# Recognition of HpxZ by a nanobody

The target is the oxalurate catabolism protein HpxZ from Actinoplanes.

Target sequence: MEIDRPDVIAEVGAAFEAYERALVANDVEAILGFFAPRALRYGIADQQAGIEEQAEWRLAQGGLPPGRRLKDTDIQAYGVSTAIVTTLFGYPGSDVLGRQSQTWVRLPEGWRIVHAHVSEPSA

Starting nanobody, numbered sequentially along the chain: DVQLVESGGGVVQPGGSLRLSCVASGYTVSTNTNGWYRQAPGKEREKVAHIFTDGSTNYADSAKGRFTISRDESKNTVYLQMNSLRPEDTAAYYCRAFLLKELKSYWGQGTLVTVSS

Nothing here was measured: the structures and all changes in binding are computed predictions.

## 1. F98E

The first variant carries F98E, in the binder's CDR3. The original phenylalanine rests against I51, E52 and A55 on a target helix.

Predicted affinity is far lower, and the starting design remains the best so far. The variant has no reliable placement on the target. Glutamate removes a broad nonpolar surface and would bring a negative charge close to the target's E52, so lost packing and repulsion probably both contribute.

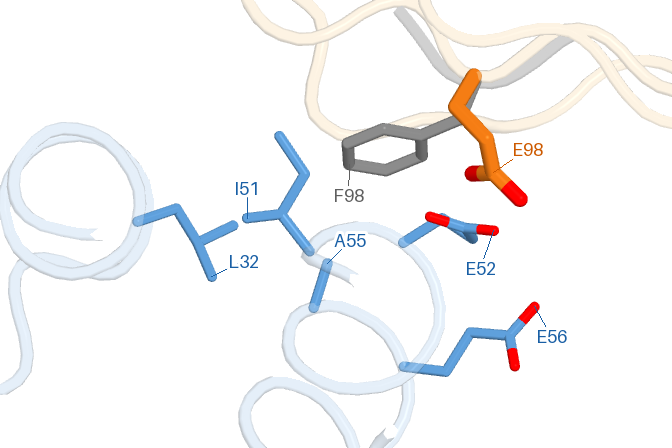
F98E overlaid on the earlier design's pose near target I51, E52 and A55, with the old side chain gray, the new one orange and target residues blue. These views use one predicted model apiece and draw its polar contacts as dashes; the text counts only contacts that most of the models share.

## 2. L100I

L100I exchanges a CDR3 leucine for its isomer. The leucine lies against the target's helical residues E29 and L32.

Predicted affinity is essentially unchanged, and the mutation is not kept. Isoleucine still meets target L32 but no longer packs against E29. The hydrophobic contact with L32 may be the more useful one, and either shape can supply it.

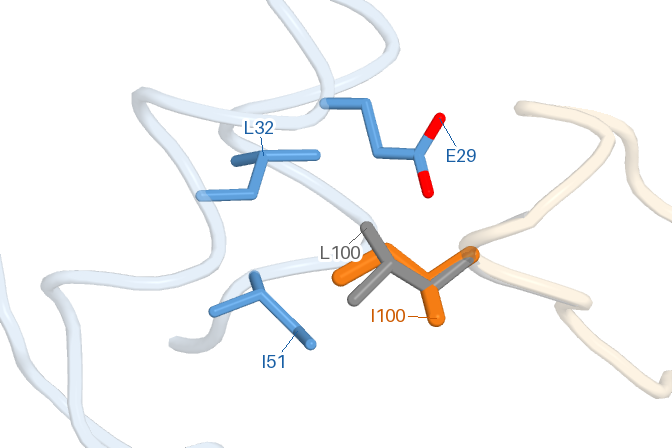
L100I beside target E29, L32 and I51.

## 3. F52N + F98A

This variant replaces two binder phenylalanines. F52, in CDR2, covers the target's loop residues P37, R38 and G50, while F98 lies on its I51, E52 and A55.

The result is a much lower predicted affinity, so both phenylalanines stay. No dependable pose emerges. Neither asparagine nor alanine can cover the area of an aromatic ring, which is a likely explanation, although the loss cannot be divided between the mutations.

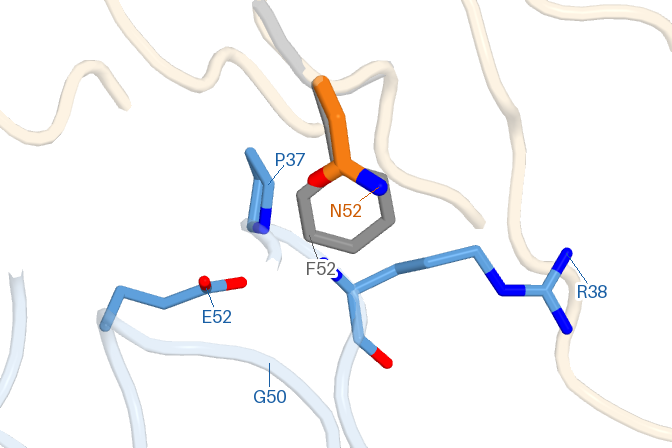
F52N superposed on the earlier design's pose, with target P37, R38, G50 and E52.

## 4. T57Q

The CDR2 mutation T57Q alters a residue whose backbone forms a hydrogen bond with target R38.

There is no appreciable change in predicted affinity, and threonine is retained. Glutamine makes the same backbone bond. Because the interaction uses main-chain atoms, it plausibly survives any side chain that leaves the local conformation intact.

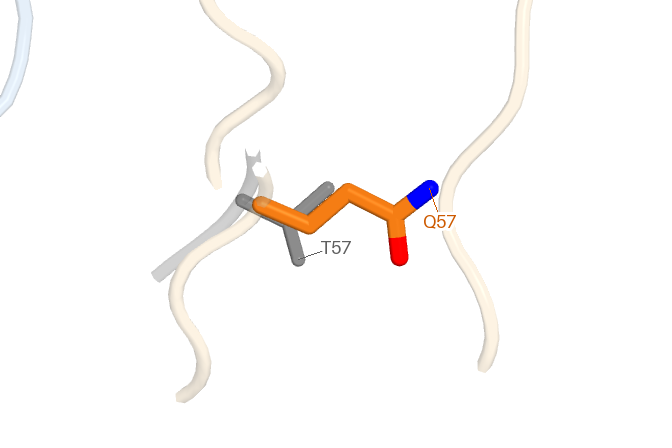
T57Q, with no target residue near enough to be drawn.

## 5. F52R

F52R puts arginine in place of the binder ring that covers target P37, R38 and G50.

With this single mutation, predicted affinity is much lower, and the starting design stands. The model cannot settle on a bound arrangement. Although the target site is largely acidic, this position faces its R38, where another positive charge may be repelled. A flexible arginine is also likely to pack less well against proline and glycine than a rigid ring does.

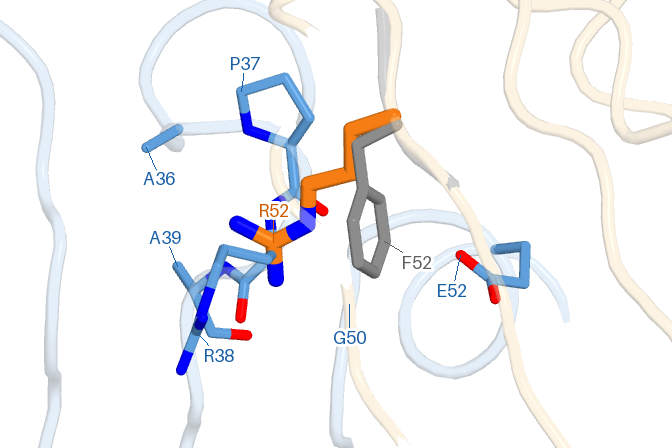
F52R placed on the earlier design's pose, among target P37, R38, G50 and E52.

## 6. D54F + S105N

D54F and S105N change the margins of the binder's interface. D54, in CDR2, only grazes target P37, and S105, in CDR3, just reaches target E56.

Predicted affinity is far lower, and neither mutation is adopted. The complex has no trustworthy pose. Such faint original contacts do not explain the loss. A bulky phenylalanine might crowd the target, or either mutation might disturb its own loop.

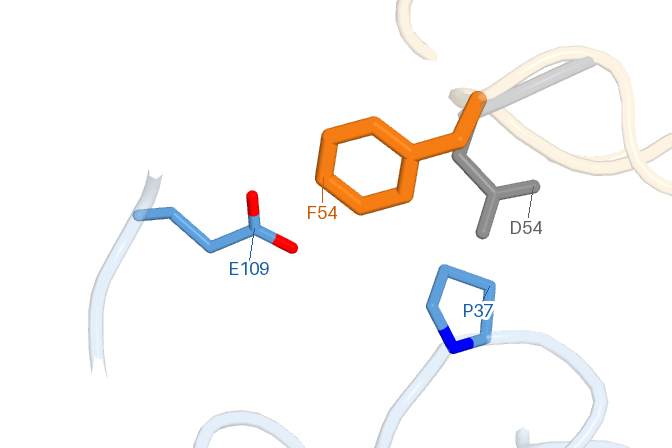
D54F laid over the earlier design's pose, near target P37 and E109.

## 7. N58Y

N58Y introduces tyrosine in CDR2, where the asparagine makes only glancing contact with A49 on a target strand.

Predicted affinity is far higher, making this variant the best design so far. Y58 itself has no persistent contact with the target. However, the binder's framework residue K47, already paired with target E53, gains a salt bridge to target E52. The benefit therefore seems indirect: the ring may support neighboring binder residues or shift the docking angle slightly.

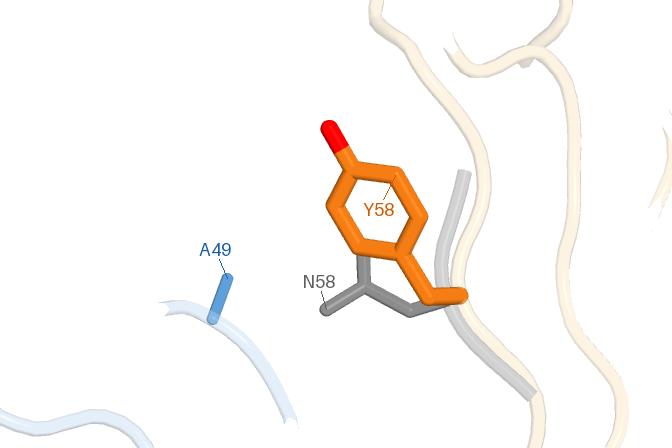
N58Y next to target A49.

## 8. S56G

On the N58Y background, S56G removes a CDR2 side chain that lightly brushes target R38.

The variant's predicted affinity is much lower, so serine stays. Glycine still brushes target R38, but the binder loses the backbone hydrogen bond from T57 to R38 and the salt bridge from K47 to target E52. Glycine allows more backbone freedom, which suggests that serine helps hold CDR2 in a productive shape.

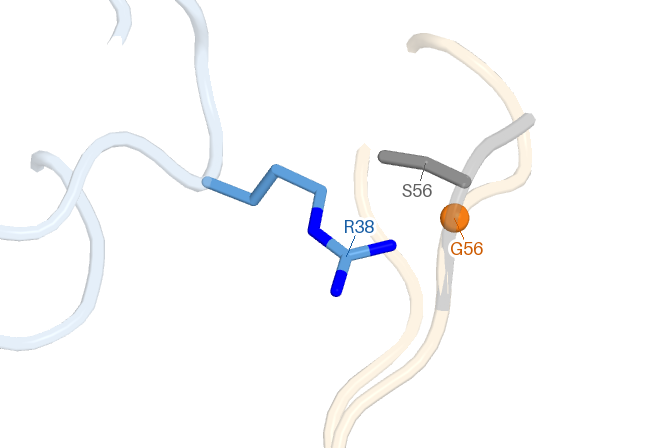
S56G alongside target R38.

## 9. H50Y + R96N

H50Y + R96N changes the binder's contacts with the acidic target helix. H50, in CDR2, packs against target E52 and forms a hydrogen bond with it. R96, in CDR3, lies against the same glutamate and makes a salt bridge to target E56.

Predicted affinity is far lower, and the N58Y design remains the best so far. No convincing complex is found. Asparagine cannot replace arginine's charge or reach, and tyrosine may be too large for the histidine's place. Either effect could account for the result.

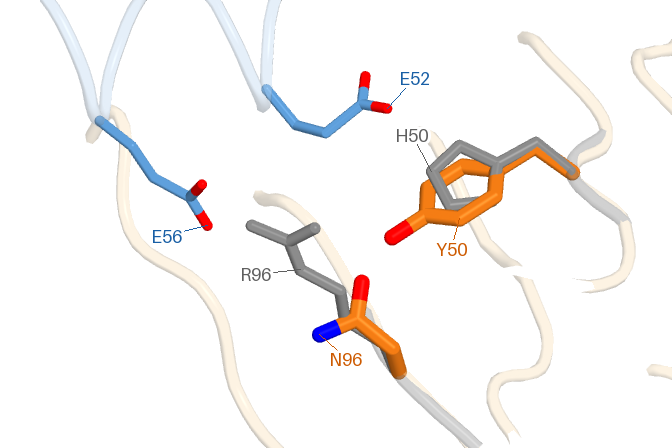
H50Y + R96N overlaid on the earlier design's pose, with target E52 and E56.

## 10. T53A + L100I

Here T53A in CDR2 accompanies L100I in CDR3. The threonine makes marginal contact with target P37, and the leucine packs against target E29 and L32.

Predicted affinity stays about level, and neither mutation is carried forward. Binder A53 has no lasting target contact, while I100 again keeps only the packing on target L32. As L100I was neutral alone, the threonine side chain probably contributes little.

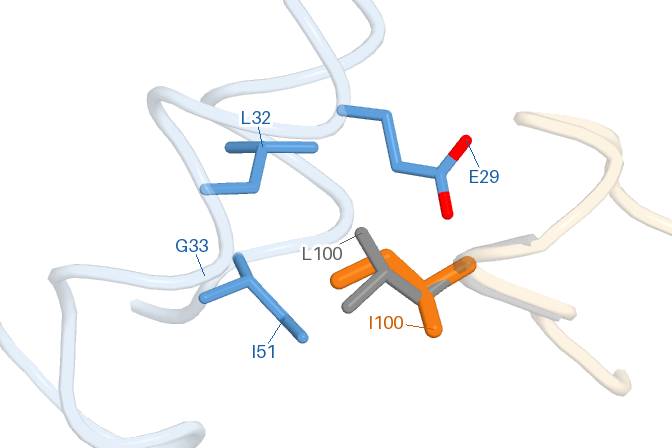
L100I with target E29, L32, G33 and I51.

## 11. F52L + S56E

Both mutations in F52L + S56E fall in CDR2. In the best design so far, F52 rests on target P37 and R38, and S56 just reaches that arginine.

A far lower predicted affinity leaves that design in place. The variant's position on the target is uncertain. Leucine is hydrophobic but lacks a flat face, and glutamate may unsettle the loop despite being opposite in charge to target R38. Their separate effects are unknown.

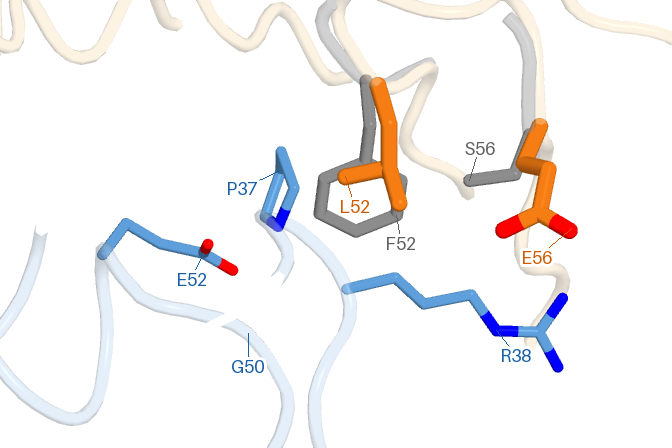
F52L + S56E superposed on the earlier design's pose, near target P37, R38, G50 and E52.

## 12. F52M + R96Y

F52M + R96Y replaces the binder's ring on target P37 and R38, together with the arginine that packs on target E52 and pairs with E56.

Predicted affinity is lower, and both mutations are set aside. The nanobody docks differently, with M52 against target A60 and Y96 against target L59. Losing both the ring and the salt bridge may release the original pose, and the new nonpolar contacts apparently do not compensate.

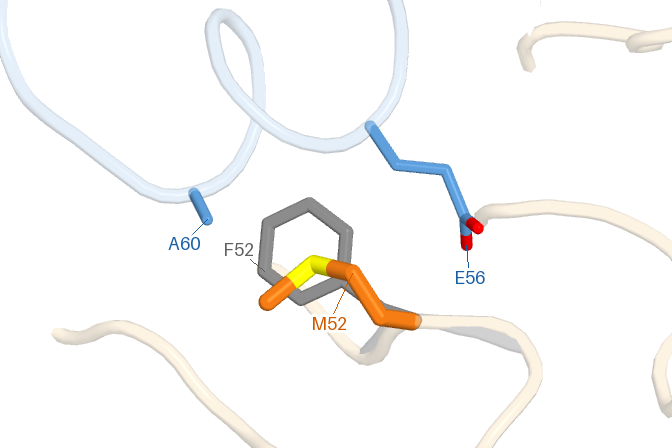
F52M near target E56 and A60, with the old binder laid onto the new pose.

## 13. F52Y

F52Y adds a hydroxyl group to the binder ring that sits on target P37 and R38.

Predicted affinity is higher, and the variant, carrying N58Y + F52Y, becomes the best design so far. Tyrosine packs against target P37, R38, G50 and E52 and forms a hydrogen bond with E52. Elsewhere, binder S56 now packs against target R38, and binder K101 gains a salt bridge to target E29. Tyrosine probably suits this spot because it preserves the aromatic face while offering a donor to the nearby carboxylate.

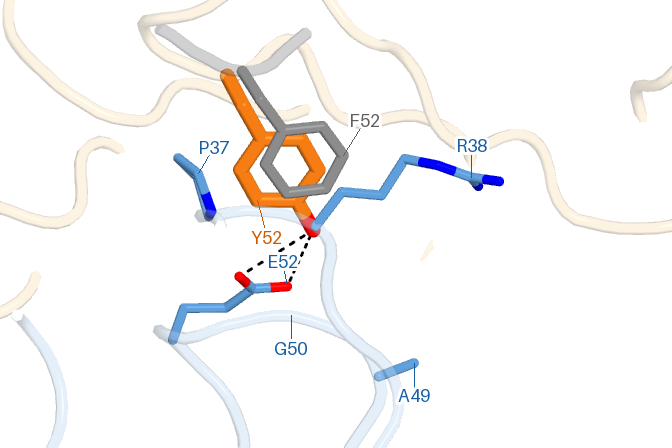
F52Y among target P37, R38, A49, G50 and E52.

## 14. H50N + T53S

H50N + T53S places smaller polar residues in CDR2. In the best design so far, H50 packs against target E52 with no hydrogen bond, and T53 skims target P37.

This pair gives a higher predicted affinity, and both mutations are carried forward. Binder N50 forms a hydrogen bond with target E52, S53 still skims target P37, and the salt bridge from binder K101 to target E29 disappears. The compact amide may fit beside binder Y52 better than histidine does, but neither mutation is tested alone, so the gain belongs to the pair.

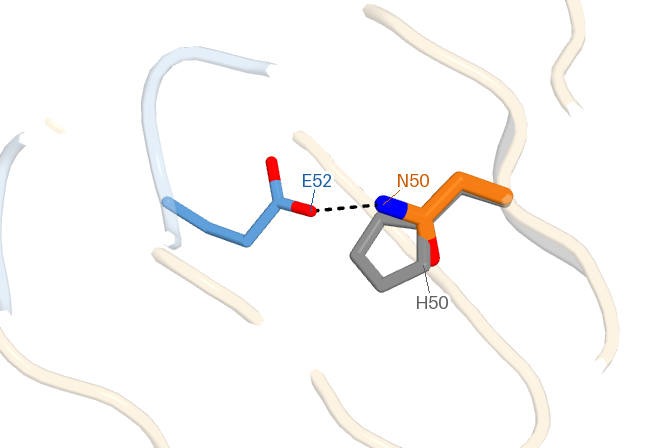
H50N facing target E52.

## 15. Y52G + K101R

Y52G + K101R combines a CDR2 mutation with one in CDR3. Y52 covers target P37, R38, G50 and E52 and donates a hydrogen bond to E52, whereas K101 has only slight contact with target E29.

Predicted affinity is much lower, and the best design so far is unchanged. No well-defined pose remains. Removal of the whole tyrosine side chain is a likelier cause than the exchange of one positive residue for another, though the variant does not separate them.

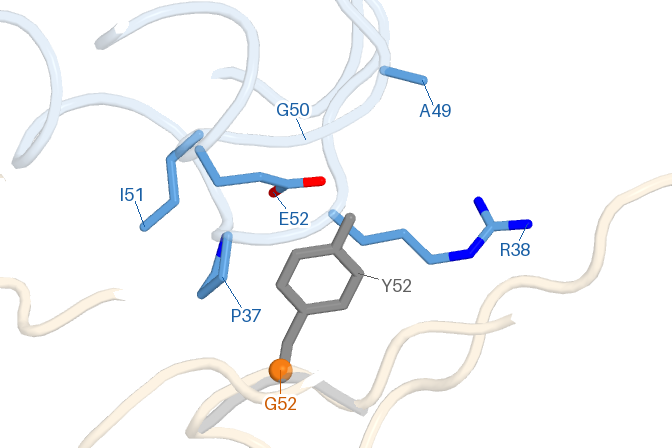
Y52G placed on the earlier design's pose, with target P37, R38, G50 and E52.

## 16. Y52F + F98K

Y52F + F98K removes the hydroxyl from the binder tyrosine that bonds to target E52, and replaces the ring lying on target I51, E52 and A55.

Predicted affinity is far lower, so neither mutation is kept. The model again finds no reliable docking. Phenylalanine at binder position 52 supported a pose in earlier designs, which casts more suspicion on F98K, without isolating it. Together with F98E, the result suggests that this patch suits a nonpolar ring better than a charge of either sign.

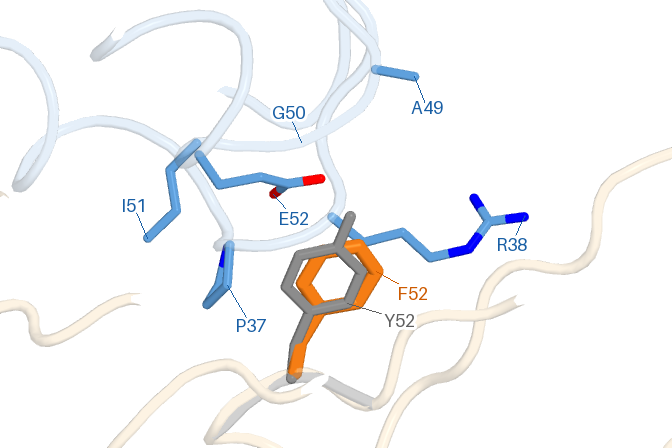
Y52F overlaid on the earlier design's pose, near target P37, R38, G50 and E52.

## The best design

The best design overall is variant 14, which carries H50N + F52Y + T53S + N58Y. Its predicted affinity is far higher than that of the starting nanobody, and its interface is modelled with confidence.

Final sequence: DVQLVESGGGVVQPGGSLRLSCVASGYTVSTNTNGWYRQAPGKEREKVANIYSDGSTYYADSAKGRFTISRDESKNTVYLQMNSLRPEDTAAYYCRAFLLKELKSYWGQGTLVTVSS

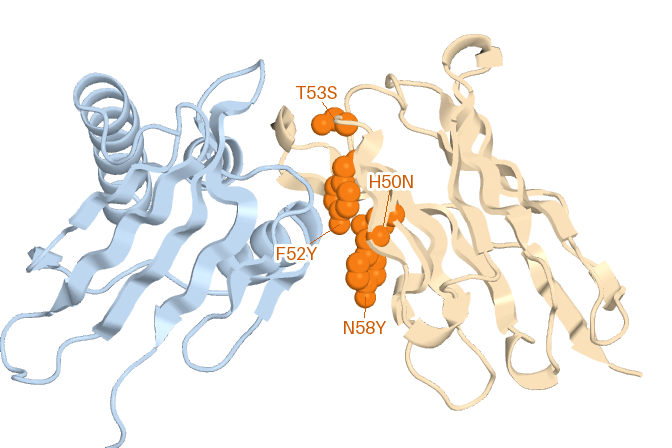
The whole final complex, with the target pale blue, the binder pale orange and the side chains that differ from the start shown as orange spheres.

## What HpxZ wants from a binder

The predictions favor aromatic rings at binder positions 52 and 98. Tyrosine does best at 52, covering the target's P37, R38 and G50 while bonding to its E52. Phenylalanine at 98 covers target I51, E52 and A55. Beside it, the binder's L100 packs on target E29 and L32, with isoleucine an acceptable substitute, and its L103, never varied, meets target V28, E29 and L59.

Around the rings, the favored design answers the target's acidic helix with positive charges and hydrogen bond donors. Binder K47 pairs with target E52 and E53, binder R96 pairs with target E56, and binder N50 bonds to target E52. The predictions also favor serine at binder position 56 and tyrosine at 58, probably for structural support. Position 57 binds target R38 through its backbone and accepts threonine or glutamine, while position 53 appears tolerant of small residues.

The predictions argue against nonaromatic residues at binder position 52, charges at 98 and glycine at 56. Replacing R96 and introducing D54F + S105N also call for caution, although the evidence comes only from paired mutations.